# An antibody against an acidic, partly hydrophobic face of acyl carrier protein

The site on acyl carrier protein posed a problem of mixed chemistry. Its largely helical surface placed exposed leucine, valine and methionine side chains among many aspartates and glutamates. Covering hydrophobic groups is generally favorable, but stripping water from a neighboring carboxylate is costly, and a binder had to manage both within a small area.

Target sequence: MSIEERVKKIIVEQLGVKEEDVKPEASFVEDLGADSLDTVELVMALEEEFDIEIPDEEAEKITTVQSAIDYVQNNQ

Starting antibody Fv: VH: QVQLQQSGPELVKPGASVKMSCKASGYDFRYHVMGWVKQRTGQGLEWIGEIVLLFNEVYYNEKFKDKATLTADKSSNTAYMQLSSLTSEDSAVYFCARLEVRGNRALGYWGQGTTVTVSS VL: DIELTQSPASLSASVGETVTITCRASGNIGDSLAWYQQKQGKSPQLLVYKASNLADGVPSRFSGSGSGTQYSLKINSLQPEDFGSYYCQHYESPTSITFGGGTKLEIK

The two are predicted to dock like this:
């Protein structure tokens, strides 16, 4: 599975949203209904899936589906 | 093991401020949310608010937004609550509690409480 | 905002009895309900999360049930250490966490 497909699956699972709603530009908070706890859980799930550590400063920038994909792709 | 160690009791005068601490150990502080709960003697539990450590975001119950200030120091794994303009209504035990992150919205771990007594 | 109505406010029971405490939500909250035990002079302790899941270390004589707007905490075969106060709780949002009014369980 591609990085994009794996990230999308995590978002669907963590946020309980439909796969069709997980568009590149979708904001986790504004478009996908995430709260602060959901976004913490999403960051943790990304770190676990891809075996990476996301610094706090970088985690603050992960606000959209595409930003999550981009971060993982650039930090493999 | 997870532990939340709160600062000791406070005896303060009306109109003053007090700042209490909640030191966390046994887990990765940055990945969690610290909540604060008030309990007056013989009464129930009231939610004050929470701080999301990863993002340094603070959320308050409307009743407490002009009373409480939540902060944290990630380097010392310590959360703080300051109460301002104290009145007798602020005399209570104040708990910190960790909100469970992984699929859970419950308060899984609690500090021992900090007793605040506002004396006239 | 969701309100939680907890009943009874107090309850007297003997060791070995089975008791049920109820919590009613003002609107549908699904499984987003937790139960806490607080012994006198101590901090609350999580008993049940997501309506029916026992927290680690909680004896199997405790059980949570319910969905929608009606929830119950059942304690089978009461032990001396079970006396104290019980609270239900719902997390709606970071600004709106609600506790029930509490149930004081006393030895008869």
């Amino acid at each position: 599975m591609s990085i994009e497909e794996r990230v999308k699956k995590i978002i669907v699972e963590q946020l309980g949203v439909k796969e069709e709603d997980v568009k590149p530009e979708a904001s986790f908070v504004e478009d996908l209904g995430a709260d602060s706890l959901d976004t913490v859980e999403l960051v943790m799930a990304l770190e676990e899936e891809f075996d990476i550590e996301i610094p706090d400063e970088e985690a603050e920038k992960i606000t959209t589906v595409q930003s999550a994909i981009d971060y993982v792709q650039n930090n493999q | 093991q997870v532990q939340l160690q709160q600062s000791g009791p406070e005896l303060v005068k009306p109109g003053a401020s007090v700042k209490m601490s909640c030191k966390a150990s046994g887990y990765d502080f940055r990945y969690h949310v610290m909540g604060w709960v008030k309990q007056r003697t013989g009464q129930g539990l009231e939610w004050i608010g929470e701080i999301v450590l990863l993002f340094n975001e603070v959320y308050y119950n409307e009743k407490f937004k002009d009373k409480a200030t939540l902060t944290a120091d990630k380097s010392s794994n310590t959360a703080y609550m300051q109460l301002s303009s104290l009145t007798s209504e602020d005399s209570a035990v104040y708990f910190c509690a960790r909100l469970e992150v992984r699929g859970n919205r419950a308060l899984g771990y609690w500090g021992q409480g900090t007793t605040v007594t506002v004396s006239s | 905002d969701i309100e939680l109505t907890q009943s009874p406010a107090s309850l007297s029971a003997s060791v070995g009895e089975t008791v049920t405490i109820t919590c009613r939500a003002s609107g549908n909250i699904g499984d987003s309900l937790a139960w806490y035990q607080q012994k006198q002079g101590k901090s609350p302790q999580l008993l049940v999360y997501k309506a029916s899941n026992l927290a680690d270390g909680v004896p199997s004589r405790f059980s949570g049930s319910g969905s929608g707007t009606q929830y119950s905490l059942k304690i089978n075969s009461l032990q001396p250490e079970d006396f104290g106060s019980y609270y239900c709780q719902h997390y709606e949002s970071p600004t709106s966490i609600t506790f029930g009014g509490g149930t004081k369980l006393e030895i008869k």

All structures and binding changes described here came from computational prediction, with nothing measured in the lab. Residues are numbered sequentially along each chain, without an antibody numbering scheme. Binder residues are labeled heavy or light.

In the starting model, heavy CDR-H1 lay against target M44 and E47, CDR-H2 covered the patch around target V40 and A59, and CDR-H3 reached from target D35 to E48. Each step altered the best design so far, called the reference, and was compared with it.

## Step 1: heavy F55→I + heavy R105→F

Honestly, the heavy F55→I + R105→F mutant looked like a step backward in the prediction. In the reference, heavy F55 in CDR-H2 packed against target T39, V40, A59 and E60. Heavy R105 in CDR-H3 formed salt bridges with target D35, D38 and E41 and leaned on target L37.

The variant could not be placed on the target with confidence, so its contacts were unknown. Losing a broad ring and a positive charge could each have hurt, but the paired changes left the blame undivided. The starting design remained the reference.

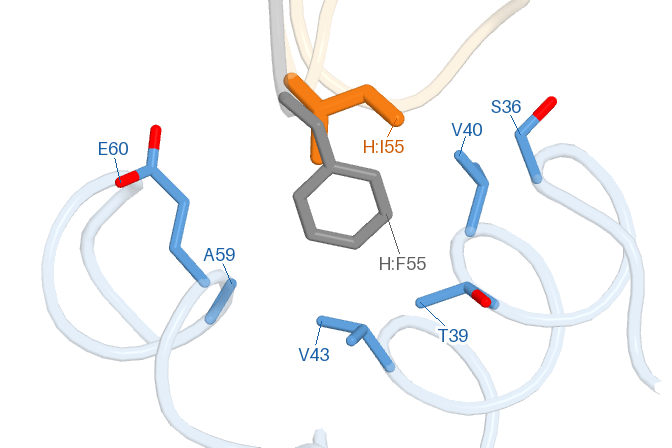
Heavy F55→I near target T39, V40, A59 and E60, with the old side chain in gray, the new one in orange and target residues in blue. Throughout, dashed lines are the polar contacts of just the one model drawn; some don't hold up in repeat predictions, and the text doesn't count them.

## Step 2: heavy F55→Q + heavy E100→L

After heavy F55→Q + E100→L, the binder was predicted to bind more loosely. Again no reliable bound arrangement emerged. Glutamine offered a flexible polar group where a ring had covered target V40 and A59. Heavy E100 had no consistent target contact, though it might have shaped CDR-H3. Neither change was isolated, and both were dropped.

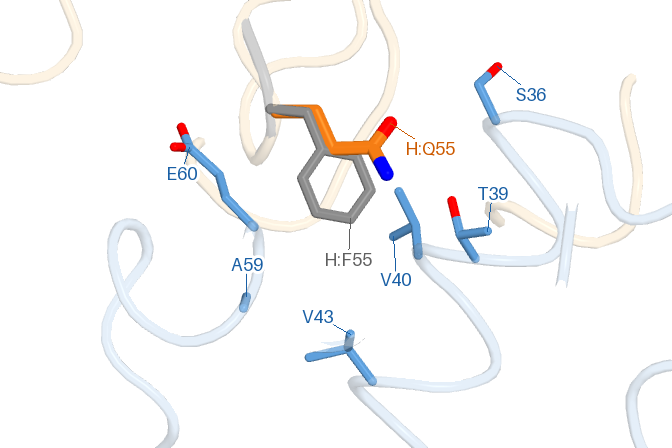
Heavy F55→Q, with the variant laid onto the earlier design's pose, near target T39, V40, A59 and E60.

## Step 3: light Y91→R

With light Y91→R, predicted binding improved. The tyrosine in CDR-L3 had made no lasting contact with the target, whereas the arginine reached target L37. Arginine has a hydrocarbon stem that can pack against leucine and a positive tip suited to acidic surroundings, here including target D35. Only the packing appeared in this model, so any electrostatic benefit was an inference. The variant became the reference.

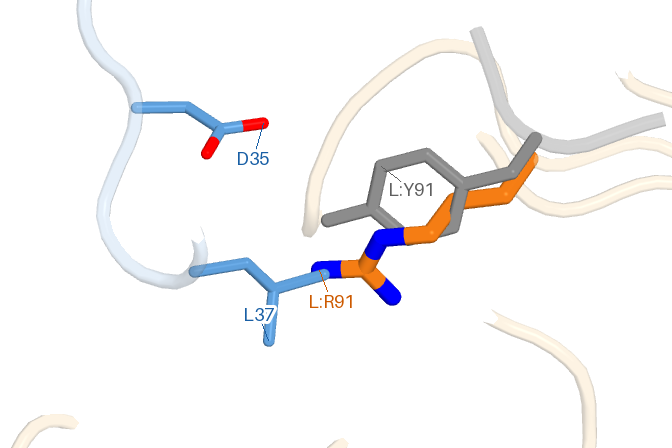
Light Y91→R beside target D35 and L37.

## Step 4: heavy L99→F

In the heavy L99→F variant, the binder's predicted hold on the target was much stronger. Both the old and new CDR-H3 side chains packed against target L37, and heavy R105 actually lost its salt bridge to target E41. The contact partners alone therefore did not explain the gain. Plausibly, the larger, flatter ring covered the target leucine more completely. Heavy F99 joined light R91 in the reference.

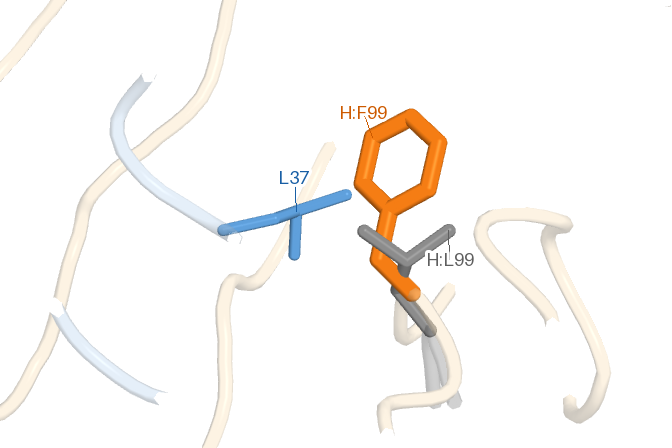
Heavy L99→F beside target L37.

## Step 5: heavy F55→H

Honestly, the modeled heavy F55→H mutant looked like a setback. Phenylalanine had spread across target T39, V40, V43, A59 and E60. Histidine hydrogen-bonded to target T39 but retained packing only with A59. Nearby, heavy V101 and R102 gained some packing, while heavy R102 lost a backbone hydrogen bond to target E41.

This single change suggested that a new hydrogen bond could not repay the loss of broad nonpolar coverage, which also fitted steps 1 and 2. Phenylalanine stayed.

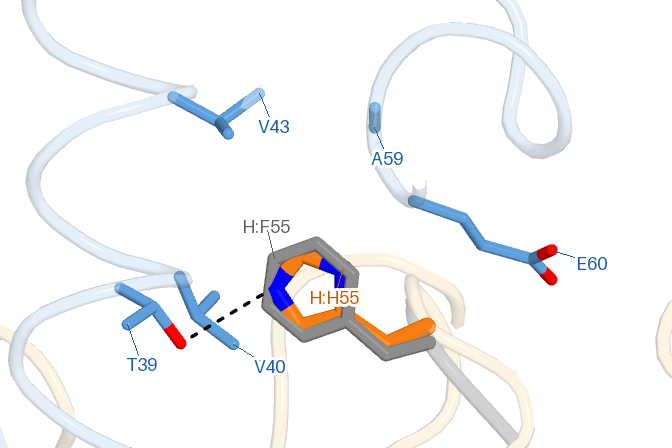
Heavy F55→H among target T39, V40, V43, A59 and E60.

## Step 6: heavy R105→T

After heavy R105→T, the binder was expected to bind far more loosely. Arginine had paired with target D35 and D38 while resting against L37. The short, neutral threonine lost those salt bridges and only grazed the leucine, and heavy V101 lost contact with target M44. Reach and charge had disappeared together, so either could have mattered. The reference was kept.

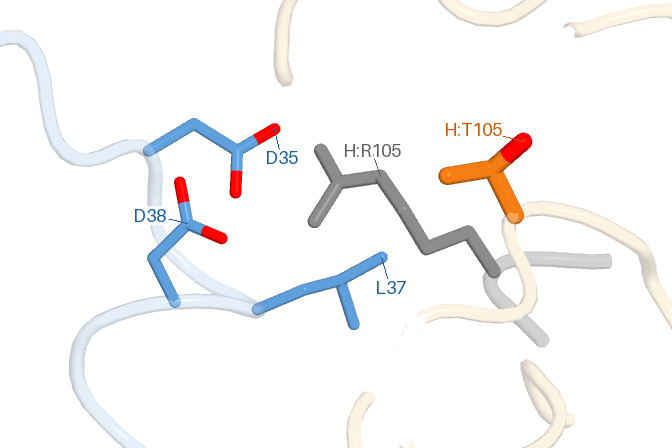
Heavy R105→T near target D35, L37 and D38.

## Step 7: heavy R105→Y

With heavy R105→Y, computed binding weakened sharply. Tyrosine was long enough to pack against target L37 and hydrogen-bond to D38, but the salt bridges to target D35 and D38 were gone. Since bulk and a neutral donor did not substitute for arginine, charge seemed the likelier requirement. The change was discarded.

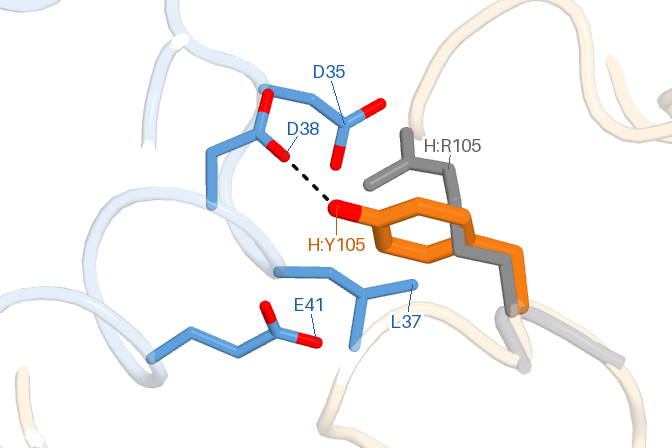
Heavy R105→Y near target D35, L37, D38 and E41.

## Step 8: heavy Y31→F + heavy G103→L

In the heavy Y31→F + G103→L variant, the modeled hold on the target was far weaker. Phenylalanine in CDR-H1 kept the packing with target M44 and E47 and added V40 and V43. Without a hydroxyl, however, it lost the hydrogen bond to target E47.

In CDR-H3, the backbone hydrogen bonds from heavy G103 and R102 to target E41 vanished, and the new leucine found no stable partner. Heavy L54 and V101 picked up other packing, though V101 left target M44. The added packing apparently did not offset the lost polar contacts, but the responsible change could not be identified. Neither was retained.

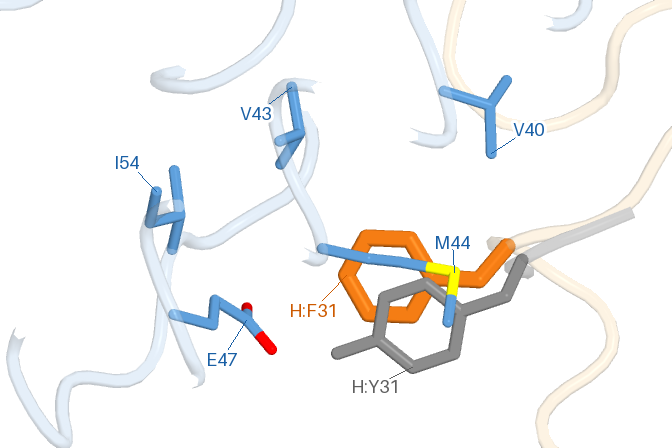
Heavy Y31→F near target V40, V43, M44 and E47.

## Step 9: heavy F99→H + heavy R105→K

Honestly, the heavy F99→H + R105→K mutant looked like a loss in predicted binding. Both new side chains still touched target L37. Lysine formed salt bridges with target D38 and E41, where arginine had engaged D35 and D38, and the contacts of heavy V101 and R102 were rearranged.

Histidine may have been too polar a cover for leucine, or lysine's compact tip may have matched the aspartates less well than arginine's broad one. Keeping a ring and a charge was not enough in this combination, and the reference stood.

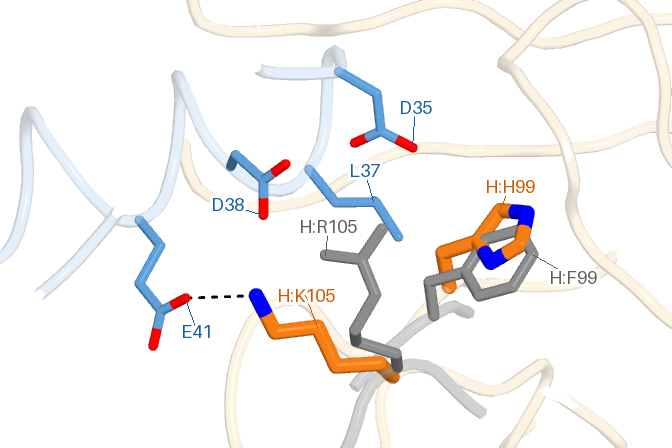
Heavy F99→H + heavy R105→K near target D35, L37, D38 and E41.

## Step 10: light R91→G

After light R91→G, the binder was predicted to hold less tightly. In the reference, which now included heavy F99, light R91 formed a salt bridge with target D35, hydrogen-bonded to S36 and packed against L37. Glycine did none of this.

Heavy Y59 gained contact with target S36, but the salt bridges from heavy R102 to target E48 and from heavy R105 to target D38 were lost, as was heavy V101's packing on target E41. The light-chain arginine thus may also have helped seat CDR-H3. It was kept.

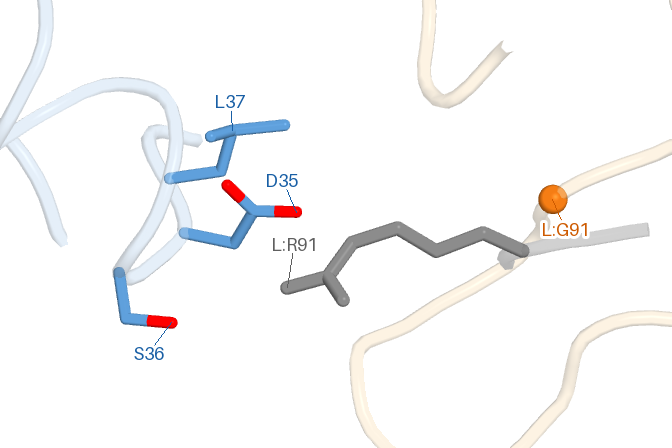
Light R91→G beside target D35, S36 and L37.

## Step 11: heavy H32→Q + heavy L53→I

With heavy H32→Q + L53→I, modeled binding improved. Heavy H32 in CDR-H1 had only brushed target V40, heavy L53 in CDR-H2 had no regular contact, and neither replacement engaged the target.

The differences lay elsewhere. Heavy Y31 and V101 gained packing on target V40, heavy R102 replaced V101 against target M44, and the R102 backbone hydrogen bond to target E41 was lost. A subtle repositioning of the loops was possible, but similar shifts had accompanied weaker variants, so the contacts did not settle the cause. Both changes entered the reference, with neither credited alone.

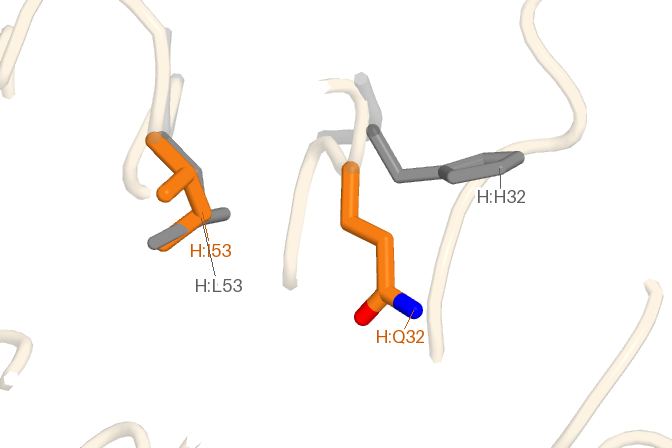
Heavy H32→Q + heavy L53→I, with no target residue close enough to be drawn.

## Step 12: heavy M34→I

In the heavy M34→I variant, the predicted hold on the target was essentially unchanged. Neither side chain at this CDR-H1 position made a persistent target contact. Exchanging one hydrophobic residue for another away from the interface appeared to be tolerated, and methionine remained in the reference.

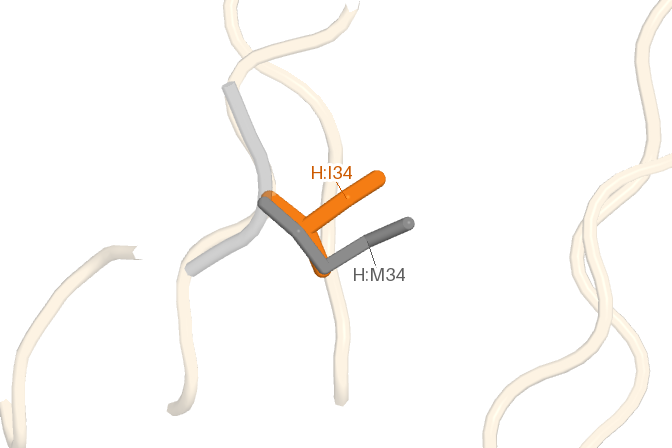
Heavy M34→I, with no target residue near enough to be shown.

## Step 13: heavy L54→K + light P94→H

Honestly, the heavy L54→K + light P94→H mutant looked like a step backward in the model. Heavy L54 in CDR-H2 had packed against target V43, D56 and A59. Lysine gave up V43 but gained a salt bridge to target D56 and a hydrogen bond to the backbone of target I54. Heavy R30 lost exactly those polar interactions, which suggested that the lysine had merely displaced an existing partner.

In CDR-L3, light H94 kept proline's contact with target D35 and added packing and a backbone hydrogen bond at target S36. Its separate effect was unknown, and both changes were set aside.

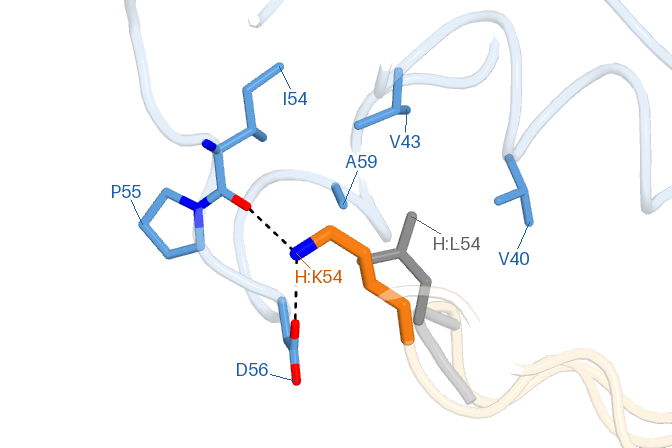
Heavy L54→K near target V43, I54, D56 and A59.

## Step 14: heavy G103→D

After heavy G103→D, the binder was expected to bind about as before. In this reference, the glycine no longer had a consistent target contact, and aspartate made none either. The added negative charge probably stayed clear of the target's carboxylates. Glycine was therefore apparently dispensable in this background, but with no gain the reference was left alone.

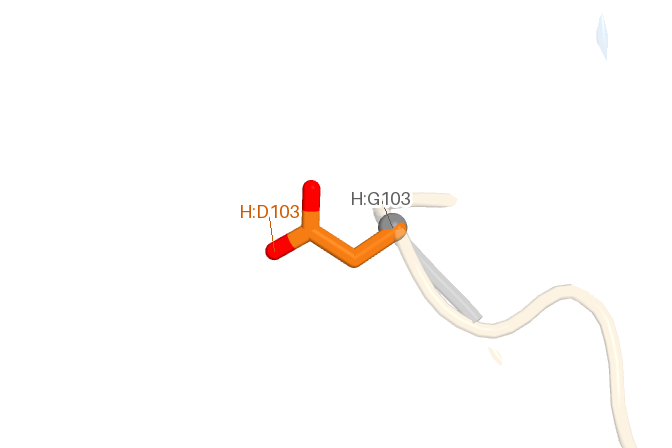
Heavy G103→D, with no target residue within drawing range.

## Step 15: heavy R105→F

With heavy R105→F, now made alone, predicted binding weakened. Phenylalanine preserved the packing against target L37 but could form no salt bridge with D35 or D38. The drop was milder than with threonine or tyrosine, although those had been compared with an earlier reference. All these neutral replacements pointed to a need for positive charge, and arginine stayed.

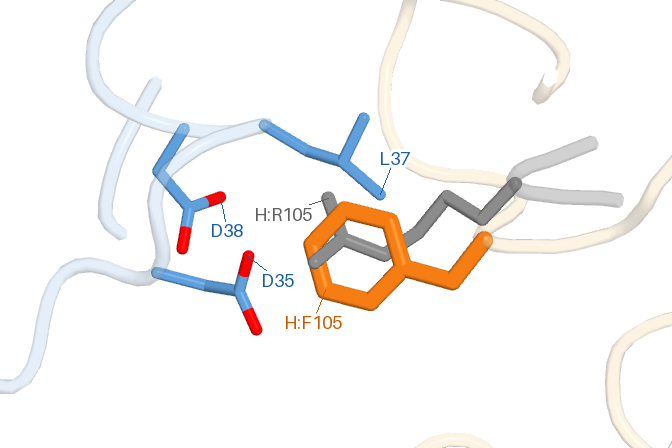
Heavy R105→F near target D35, L37 and D38.

## The resulting design and what the target wanted

The best design was the reference from step 11, carrying light Y91→R and heavy H32→Q + L53→I + L99→F. It was predicted to bind far better than the starting antibody, with a confidently modeled interface.

Final sequence: VH: QVQLQQSGPELVKPGASVKMSCKASGYDFRYQVMGWVKQRTGQGLEWIGEIVILFNEVYYNEKFKDKATLTADKSSNTAYMQLSSLTSEDSAVYFCARFEVRGNRALGYWGQGTTVTVSS VL: DIELTQSPASLSASVGETVTITCRASGNIGDSLAWYQQKQGKSPQLLVYKASNLADGVPSRFSGSGSGTQYSLKINSLQPEDFGSYYCQHRESPTSITFGGGTKLEIK

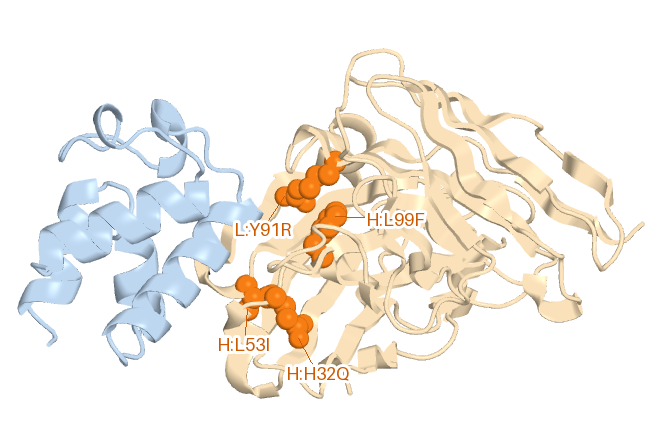
The whole final complex, with the target in pale blue, the binder in pale orange and the side chains that differ from the start as orange spheres.

The predictions favored broad hydrophobic cover on the target's nonpolar patches, with phenylalanine at heavy 99 against target L37 and at heavy 55 across target V40 and A59. Beside that cover they favored arginine at heavy 105 and light 91, where the stems packed on target L37 and the tips met target D35 and, for heavy 105, D38.

On the other side of the site, the best model retained heavy Y31 against target M44 and E47, heavy L54 against target V43, and salt bridges from heavy R30, K74 and R102 to target E47, D56 and E48. These positions were varied only in combination or not at all, so their requirements were less certain.

The predictions argued against neutral residues at heavy 105, removal of the light 91 side chain and a more polar ring at heavy 55. More tentatively, they discouraged dropping the heavy Y31 hydroxyl or adding a cation that competed for an acid already paired. Overall, they favored nonpolar surface over the hydrophobic patches and long, positive side chains reaching the acids around them.